Mutating a nanobody against ribosomal protein L7AE

The target is L7AE from Eubacteriaceae, a protein of the large ribosomal subunit. Its sequence, which may cover just one domain, is: MLDELKAGIVVVGTRQTVKTVKANEARLVYLAKDADGHITDEVESACKNNNVEIIYVDSMEDLGQACGIERKTAAAALLKE

The site combines a strand near the target's N-terminus with neighbouring helices and loops. The binder is a 122-residue nanobody, which starts as: QVQLVESGGGVVQAGGSLRLSCAASGSTSNIDRMAWYRQAPGNVRRLVAAIKTGDGATNYEDSVRGRFTISRDNAENTVSLQMNSLKPEDTAIYYCNVKQSFNGGHIVRLSWGQGTQVTVSS

Backbone model:
């Protein structure tokens, strides 16, 4: 279970995470281990190409709860200051 | 930004009680969750209790359920943790956490306090 997210502004969702990473606005990314393979491939590729650290979270349910939303969440990005 | 100030920590005998308080100030709009975490030496920081501002729903870590009660005061953006029947294993630094949600939950801001020490002697 994810016990904490770091302080700061977090954009939530796969589409927003990838967009943020490609715009060089992500300090790091949270990625759920149980997300679909095409999602994990896309997020991991974007992070690798942009030198963004990934913190893996056990499940989409855990990440959603950590972000304070009512739905499963595959990915989220912590914004640079 | 949200500034968080915790208070109420200290040293207490096993079986005793403490009440932690956390006051949020600054840009406090859209707070949707307030929580307490704790970190014992050599361990990761873990959730202790959380409360949603909308419906007041609470969530507790199993080890504190029935002993700890989280509550908040909407008017002052203050969250409290009443800790009863304290045990030595409750010894930790306790951190206040606040989540603000924007854009239907697609953007969140997370804020942390500096922490307050709780020490429970046997």
């Amino acid at each position: 279970m994810l016990d904490e997210l770091k302080a700061g502004i977090v954009v939530v969702g796969t589409r927003q995470t990838v967009k943020t990473v490609k715009a060089n606005e992500a300090r790091l990314v949270y990625l759920a281990k149980d997300a679909d393979g095409h999602i994990t491939d896309e997020v991991e590729s974007a992070c690798k190409n942009n030198n963004v650290e990934i913190i893996y979270v056990d499940s989409m349910e855990d990440l959603g709860q950590a972000c304070g939303i009512e739905r499963k969440t595959a990915a989220a990005a912590l914004l640079k200051e | 930004q949200v500034q968080l100030v915790e208070s109420g920590g200290g040293v207490v005998q096993a079986g005793g009680s403490l009440r932690l308080s956390c006051a949020a100030s600054g840009s406090t709009s859209n707070i949707d969750r307030m929580a307490w975490y704790r970190q014992a030496p050599g361990n990761v920081r873990r959730l202790v209790a959380a409360i949603k501002t909308g419906d007041g729903a609470t969530n507790y870590e199993d080890s504190v359920r029935g002993r700890f009660t989280i509550s908040r005061d909407n008017a002052e953006n203050t969250v409290s943790l009443q800790m009863n029947s304290l045990k030595p294993e409750d010894t930790a630094i306790y951190y206040c956490n606040v989540k603000q949600s924007f854009n239907g939950g697609h953007i969140v801001r997370l804020s942390w306090g500096q922490g307050t020490q709780v020490t429970v002697s046997s």

Numbering runs sequentially along each chain rather than by an antibody scheme. All structures and binding effects here are computed predictions about the interface, not measurements.

At the start, the binder's third complementarity-determining region, CDR3, lies along the target strand. Binder His106, Val108 and Leu110 make backbone hydrogen bonds with target Val12, Val10 and Gly8, respectively. Side chains alternate direction in such an extended segment, so neighbours face different surroundings. Each variant is built on, and compared with, the best design so far, called the template.

With Val108Phe, predicted affinity for the target increases. This CDR3 position keeps its backbone bond to target Val10 and its contacts with Val10 and Val12, and the ring also reaches Cys67. Next door, binder Ile107 gains contact with target Val11. The larger hydrophobic side chain probably covers this nonpolar patch more fully. The variant becomes the template.

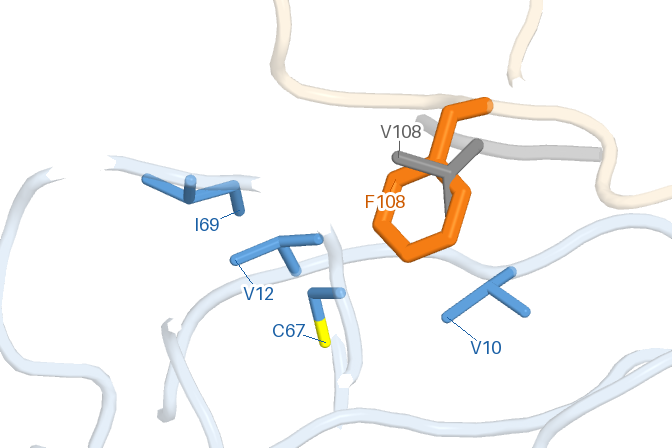
Val108Phe is shown with the old side chain in gray, the new one in orange, and target Val10, Val12, Cys67 and Ile69 in blue. Dashes in these pictures mark polar contacts in a single prediction; the description keeps to bonds found in a majority of the models.

For Arg109Lys, the computed effect on binding is strongly unfavorable. In the template, CDR3 Arg109 rests against target Ile9, but the variant cannot be placed reliably on the target. Both residues are positive, so arginine's length or flat guanidinium group may matter in a way that charge cannot replace. Arg109 stays.

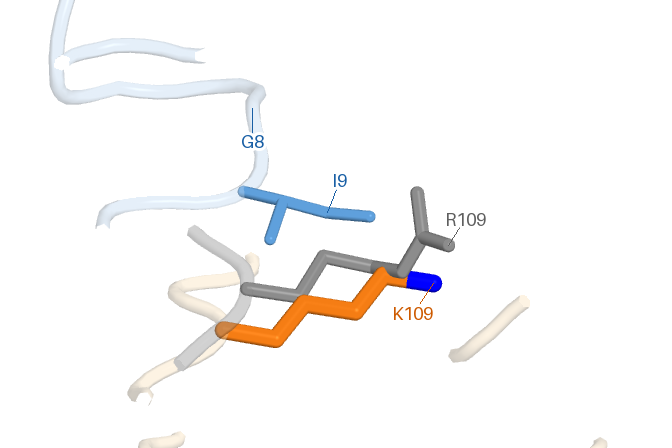
Arg109Lys is shown beside target Gly8 and Ile9.

Phe108Tyr, placed in the template, shifts modelled binding sharply for the worse. Phenylalanine meets target Val10, Val12 and Cys67, while tyrosine yields no dependable complex. The only addition is a hydroxyl, which may be costly to bury among nonpolar groups without a hydrogen-bond partner. The template keeps Phe108.

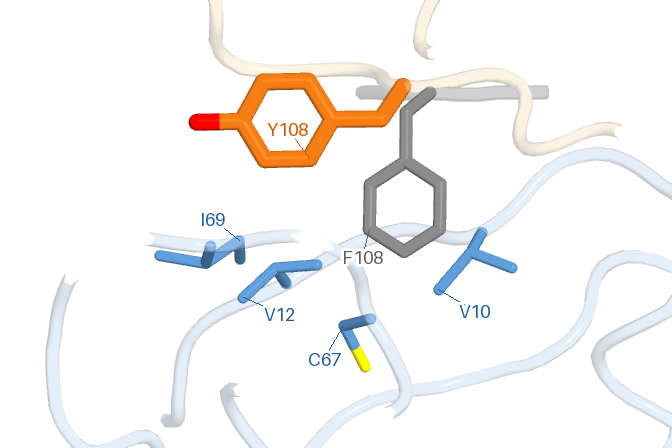
Phe108Tyr is shown with target Val10, Val12, Cys67 and Ile69.

Phe108Ala/Leu110Pro is expected to make the nanobody a far weaker binder than the template. Alanine removes the ring lying against target Val10, Val12 and Cys67. Proline restricts the backbone and lacks an amide hydrogen, at a position where leucine pairs with target Gly8. Either could disrupt CDR3, but the new arrangement is uncertain and their shares cannot be separated. Neither is kept.

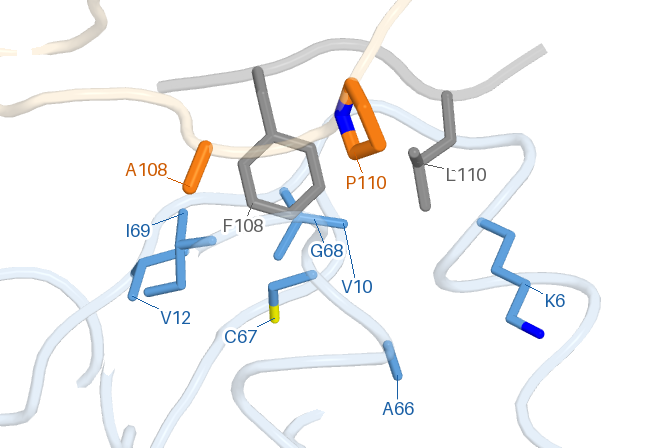
Phe108Ala/Leu110Pro is shown with target Lys6, Val10, Val12 and Ala66 through Ile69.

With Leu110Trp, affinity is predicted to decrease. Leucine touches target Leu5 while its backbone bonds to Gly8, and no trustworthy contacts emerge for tryptophan. The bulky, rigid indole may fit poorly at this end of the strand, despite being hydrophobic. The template is unchanged.

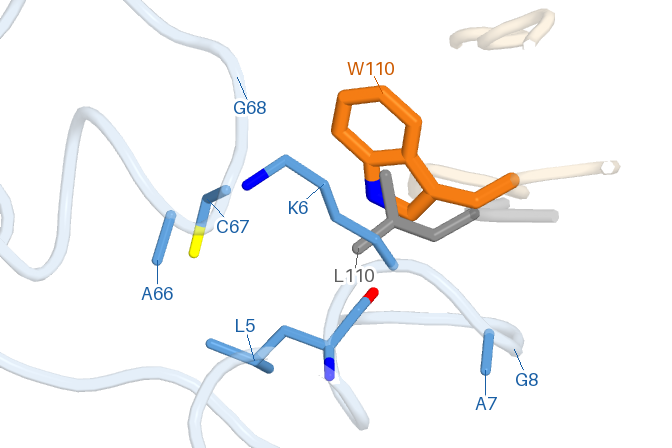
Leu110Trp is shown with target Leu5 through Gly8 and Ala66 through Gly68.

For Lys52Tyr, the modelled effect on binding is very unfavorable. Lys52, in the binder's CDR2, forms a salt bridge with target Glu70. Neutral tyrosine cannot supply that pairing of opposite charges, a plausible reason for the loss, although the variant's placement is unresolved. Lys52 is retained.

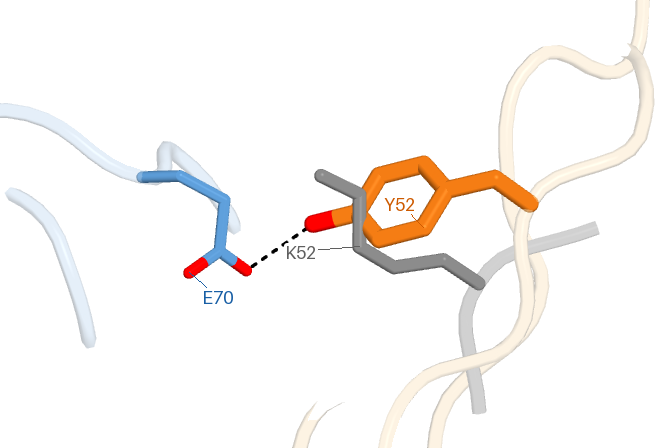
Lys52Tyr is shown beside target Glu70.

Putting Phe108Ile/Leu110Gln into the template shifts predicted binding steeply downward. Isoleucine replaces the ring over target Val10 and Val12 with a smaller, branched group, and glutamine puts a polar amide where leucine meets target Leu5. Nonpolar contact may suffer, but there is no reliable structure, and this pair alone cannot single out either mutation. The variant is set aside.

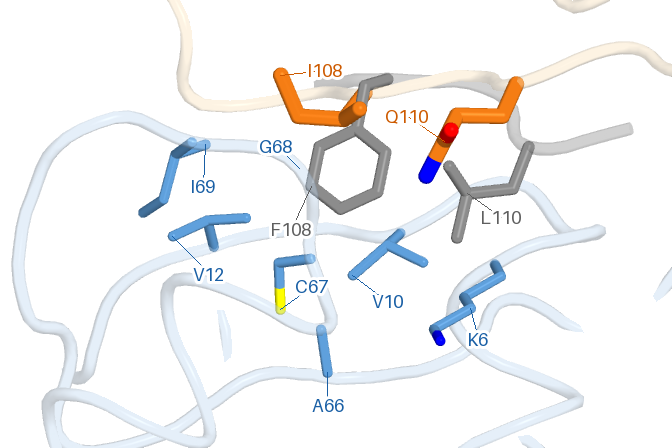
Phe108Ile/Leu110Gln is shown with target Lys6, Val10, Val12 and Ala66 through Ile69.

Arg33Pro/Ile107Val is expected to render the binder less potent. In the template, CDR1 Arg33 touches target Gly68, and CDR3 Ile107 touches target Val11. Proline could alter the shape of CDR1, while valine trims a carbon from a hydrophobic contact. The modelled complex is too uncertain to distinguish these possibilities, and both mutations are dropped.

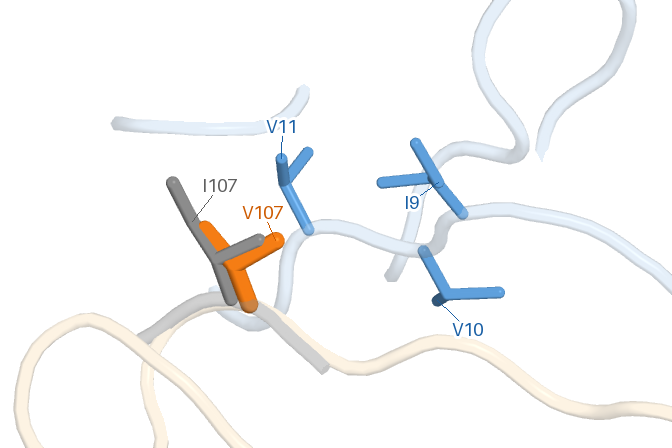
Ile107Val is shown beside target Ile9, Val10 and Val11.

With Arg109Leu, computed affinity falls. Leucine might seem a natural partner for target Ile9, which arginine contacts, yet the variant has no well-defined position on the target. Hydrophobicity alone apparently does not substitute for arginine, which remains in the template.

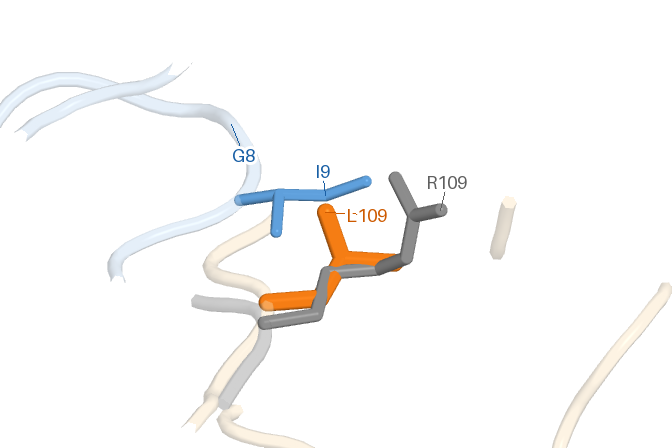
Arg109Leu is shown beside target Gly8 and Ile9.

For Arg33His/Leu110Ser, the predicted effect on binding is strongly unfavorable. Histidine is shorter than the arginine that reaches target Gly68, and is usually neutral. Serine lacks most of the carbon surface that leucine presents to target Leu5. Both contacts could be lost, though the new interface cannot be read with confidence. Neither mutation goes forward.

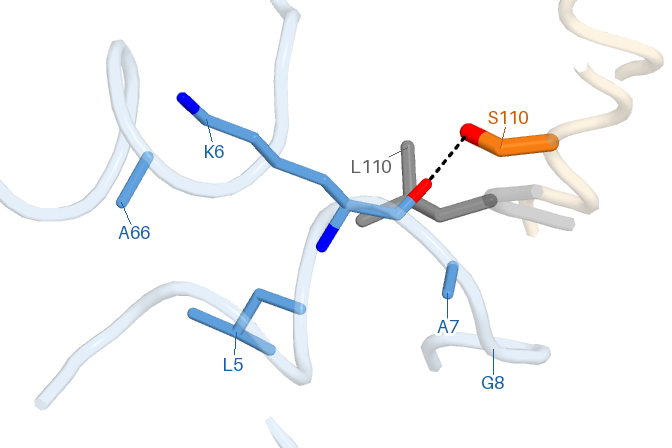
Leu110Ser is shown with target Leu5 through Gly8 and Ala66.

Lys99Val, introduced into the template, shifts modelled binding unfavorably. At the base of CDR3, Lys99 lies against target Gly68 and hydrogen-bonds to its backbone. Valine has no side-chain donor and only grazes Cys67 and Gly68. Binder Phe108 gains contact with target Ile69 but loses its packing against Val10, and binder Ile107 loses target Val11. The missing hydrogen bond and looser strand contacts may both contribute. The variant is not kept.

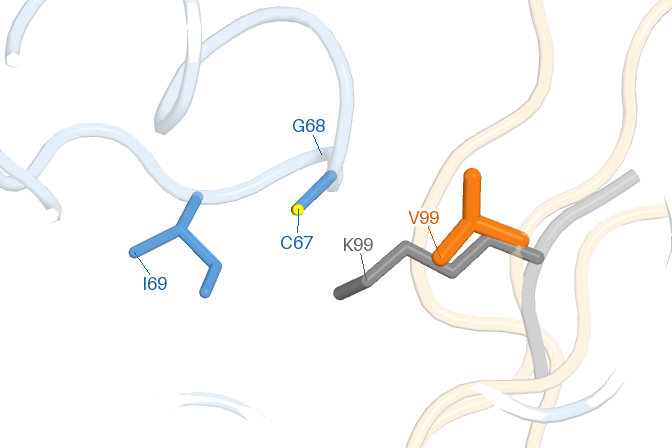
Lys99Val is shown with target Cys67, Gly68 and Ile69.

Arg109Gln/Ser111Arg is predicted to leave the binder much less potent. Glutamine replaces the arginine against target Ile9, while a new arginine appears at a CDR3 position with no consistent target contact. No convincing complex results. Net charge is conserved, which suggests that a positive residue nearby is not enough, though Arg111 could also do harm itself. The template stands.

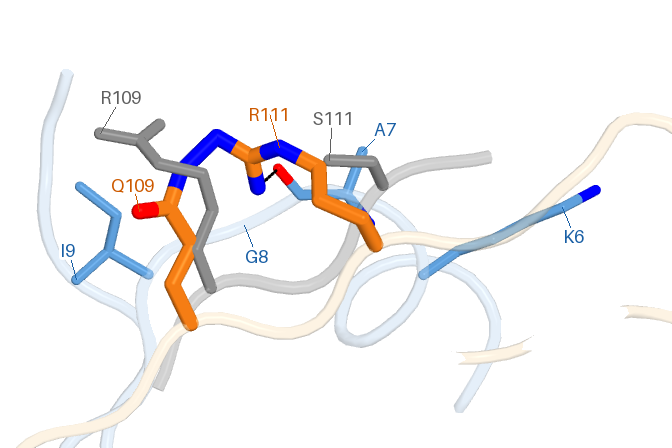
Arg109Gln/Ser111Arg is shown with target Lys6 through Ile9.

With His106Tyr, affinity is expected to increase. In the template, this CDR3 histidine offers only a backbone hydrogen bond to target Val12. Tyrosine preserves the bond and also settles against Val12, so its larger ring probably adds useful nonpolar contact. The variant, carrying Tyr106 and Phe108, becomes the template.

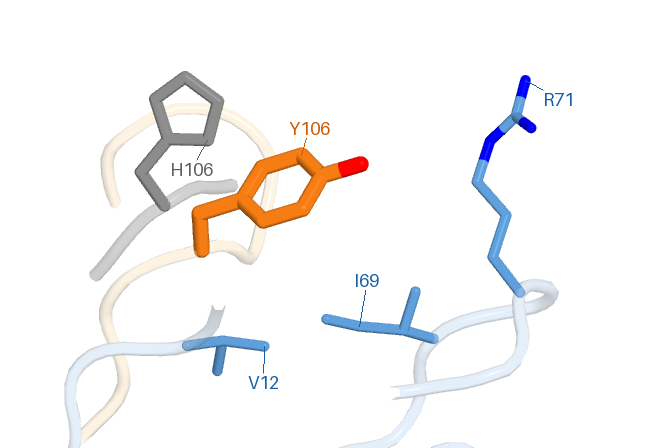
His106Tyr is shown with target Val12, Ile69 and Arg71.

For Arg109Lys/Leu110Gln, the computed effect on binding is highly unfavorable. The original residues contact target Ile9, Leu5 and Gly8, whereas their replacements cannot be located with any assurance. Lys109 is already damaging alone in the earlier template and could explain the loss, so little can be inferred about glutamine. The pair is discarded.

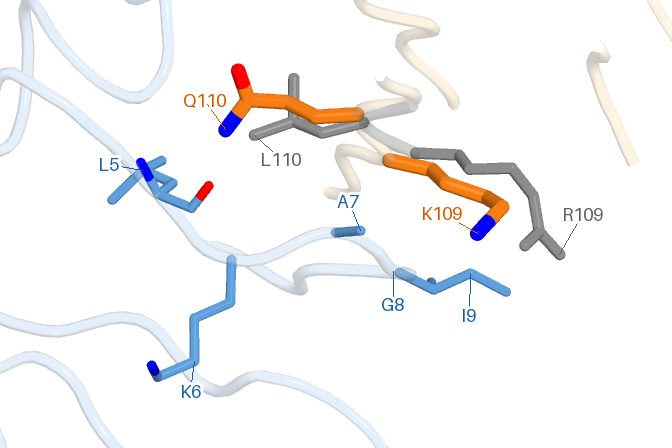
Arg109Lys/Leu110Gln is shown superimposed on the earlier design's pose, beside target Leu5 through Ile9.

Adding Lys99Thr/Arg109Lys to the template moves predicted binding sharply downward. Lys99 only brushes target Cys67 and Gly68 in this template, and threonine makes fuller contact with Cys67. Lys109 still touches target Ile9, while binder Phe108 trades packing against target Leu5 and Val10 for Ile69. These contacts do not readily explain so large a loss, though Lys109 is again a suspect. The template stays as it is.

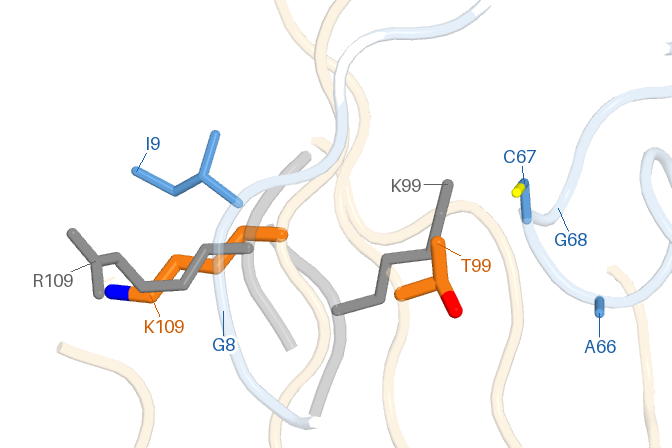
Lys99Thr/Arg109Lys is shown with target Gly8, Ile9 and Ala66 through Gly68.

Ile107Glu/Arg109Met is expected to make binding far weaker. Glutamate puts a charge where isoleucine meets target Val11, and shielding a charge from water is costly. Methionine offers target Ile9 a flexible chain but no guanidinium. Either may be responsible, and the bound geometry is unclear. Both original residues stay.

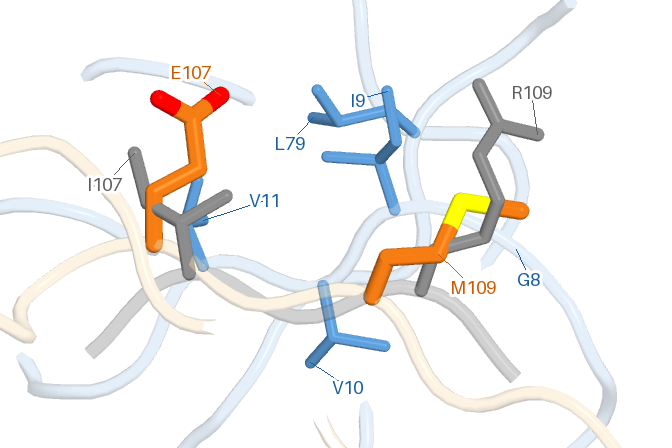
Ile107Glu/Arg109Met is shown with target Gly8 through Val11 and Leu79.

With Lys99Arg/Arg109Lys, modelled affinity drops greatly. The swap conserves charge, placing the larger residue near target Cys67 and Gly68 and the smaller near Ile9, but gives no credible bound arrangement. The result matches the other Lys109 variants and leaves the effect of Arg99 unknown. Neither is adopted.

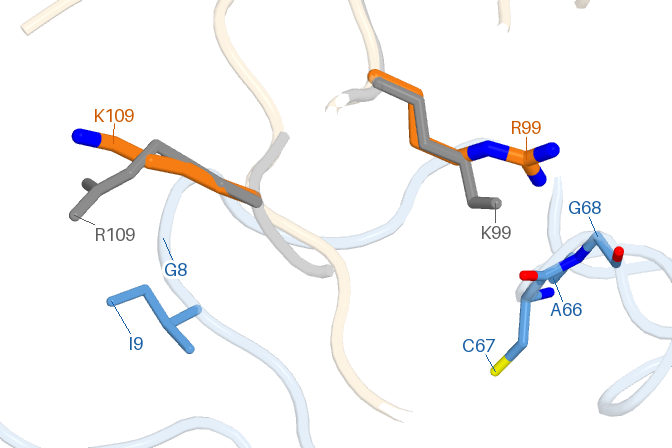
Lys99Arg/Arg109Lys is shown superimposed on the earlier design's pose, with target Gly8, Ile9 and Ala66 through Gly68.

For Lys99Thr/Leu110Gln, the predicted effect on binding is favorable. Thr99 replaces a glancing contact with packing against target Gly68 and a hydrogen bond to its backbone. Gln110 gives up leucine's contacts with target Leu5 and Gly8, instead touching Lys6, Cys67 and Gly68 and hydrogen-bonding to the backbones of Ala66 and Cys67. Helix ends often expose backbone groups that suit such polar side chains.

The change spreads further. Binder Arg33 gains a hydrogen bond to the target Gly68 backbone and a salt bridge with Glu70. Binder Arg46 loses its salt bridge with target Asp3, and binder Phe108 loses packing against target Leu5 and Val10. The new polar network appears to outweigh these losses, though neither mutation is tested alone. Both enter the template.

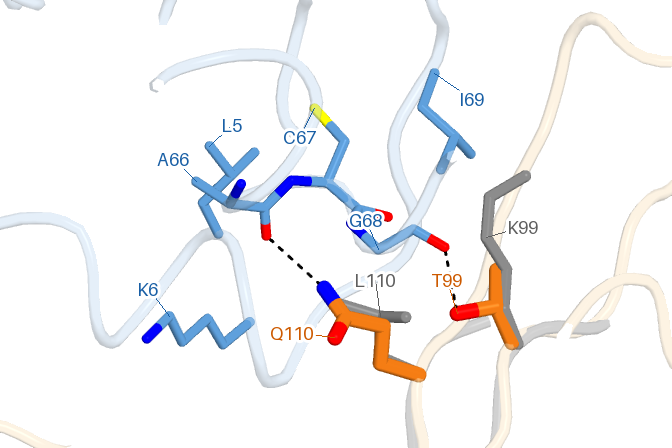
Lys99Thr/Leu110Gln is shown with the earlier binder superimposed on the variant's pose, beside target Leu5, Lys6 and Ala66 through Ile69.

Phe108Ile, placed in this template, shifts computed binding unfavorably. Isoleucine keeps the backbone bond with target Val10 and the contacts with Val12 and Ile69, but loses Arg71. The ring's greater reach probably accounts for the difference, and Phe108 is retained.

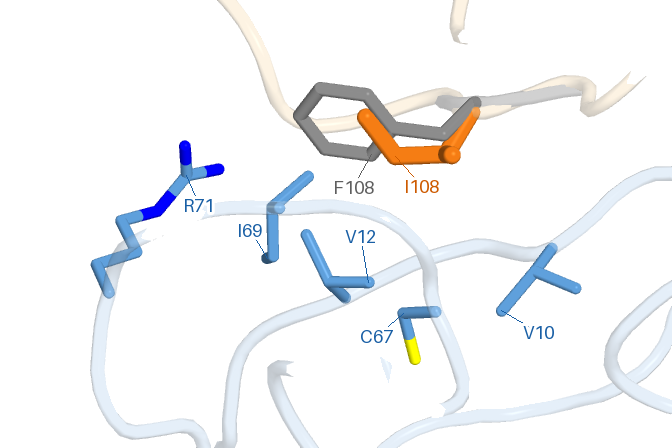
Phe108Ile is shown with target Val10, Val12, Cys67, Ile69 and Arg71.

The best design overall carries Lys99Thr/His106Tyr/Val108Phe/Leu110Gln. It is predicted to bind far better than the starting nanobody, with moderate confidence in its modelled interface. Its sequence is: QVQLVESGGGVVQAGGSLRLSCAASGSTSNIDRMAWYRQAPGNVRRLVAAIKTGDGATNYEDSVRGRFTISRDNAENTVSLQMNSLKPEDTAIYYCNVTQSFNGGYIFRQSWGQGTQVTVSS

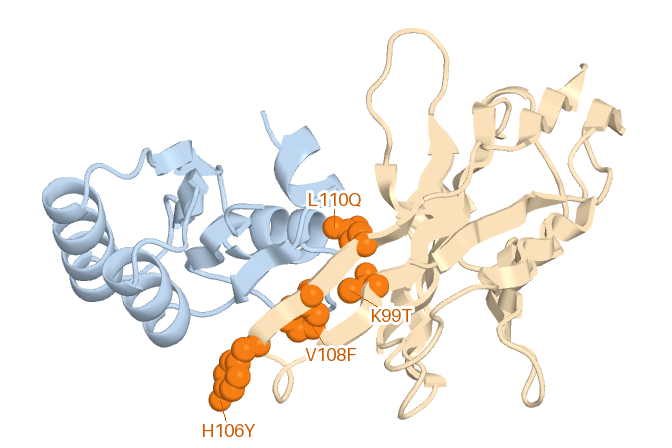
The final complex is shown with the target in pale blue, the binder in pale orange, and side chains that differ from the start as orange spheres.

Against this target, the predictions favor a CDR3 that pairs with the strand, joining the backbones of binder positions 106 and 108 to target Val12 and Val10. Position 106 favors tyrosine, which in the final complex lies against target Gln16. Position 108 favors phenylalanine, spanning target Val12, Ile69 and Arg71. Binder Arg109, beside target Ile9, is worth keeping, since every variant replacing it fares worse, although its contacts do not fully explain why.

Around target Ala66 through Glu70, the predictions favor polar partners: binder Thr99 and Gln110 together for the backbone, and positive Arg33 and Lys52 near Glu70. They argue against a hydroxyl or a smaller side chain at binder position 108, tryptophan at 110, valine at 99, tyrosine at 52, and treating lysine as interchangeable with arginine at 109.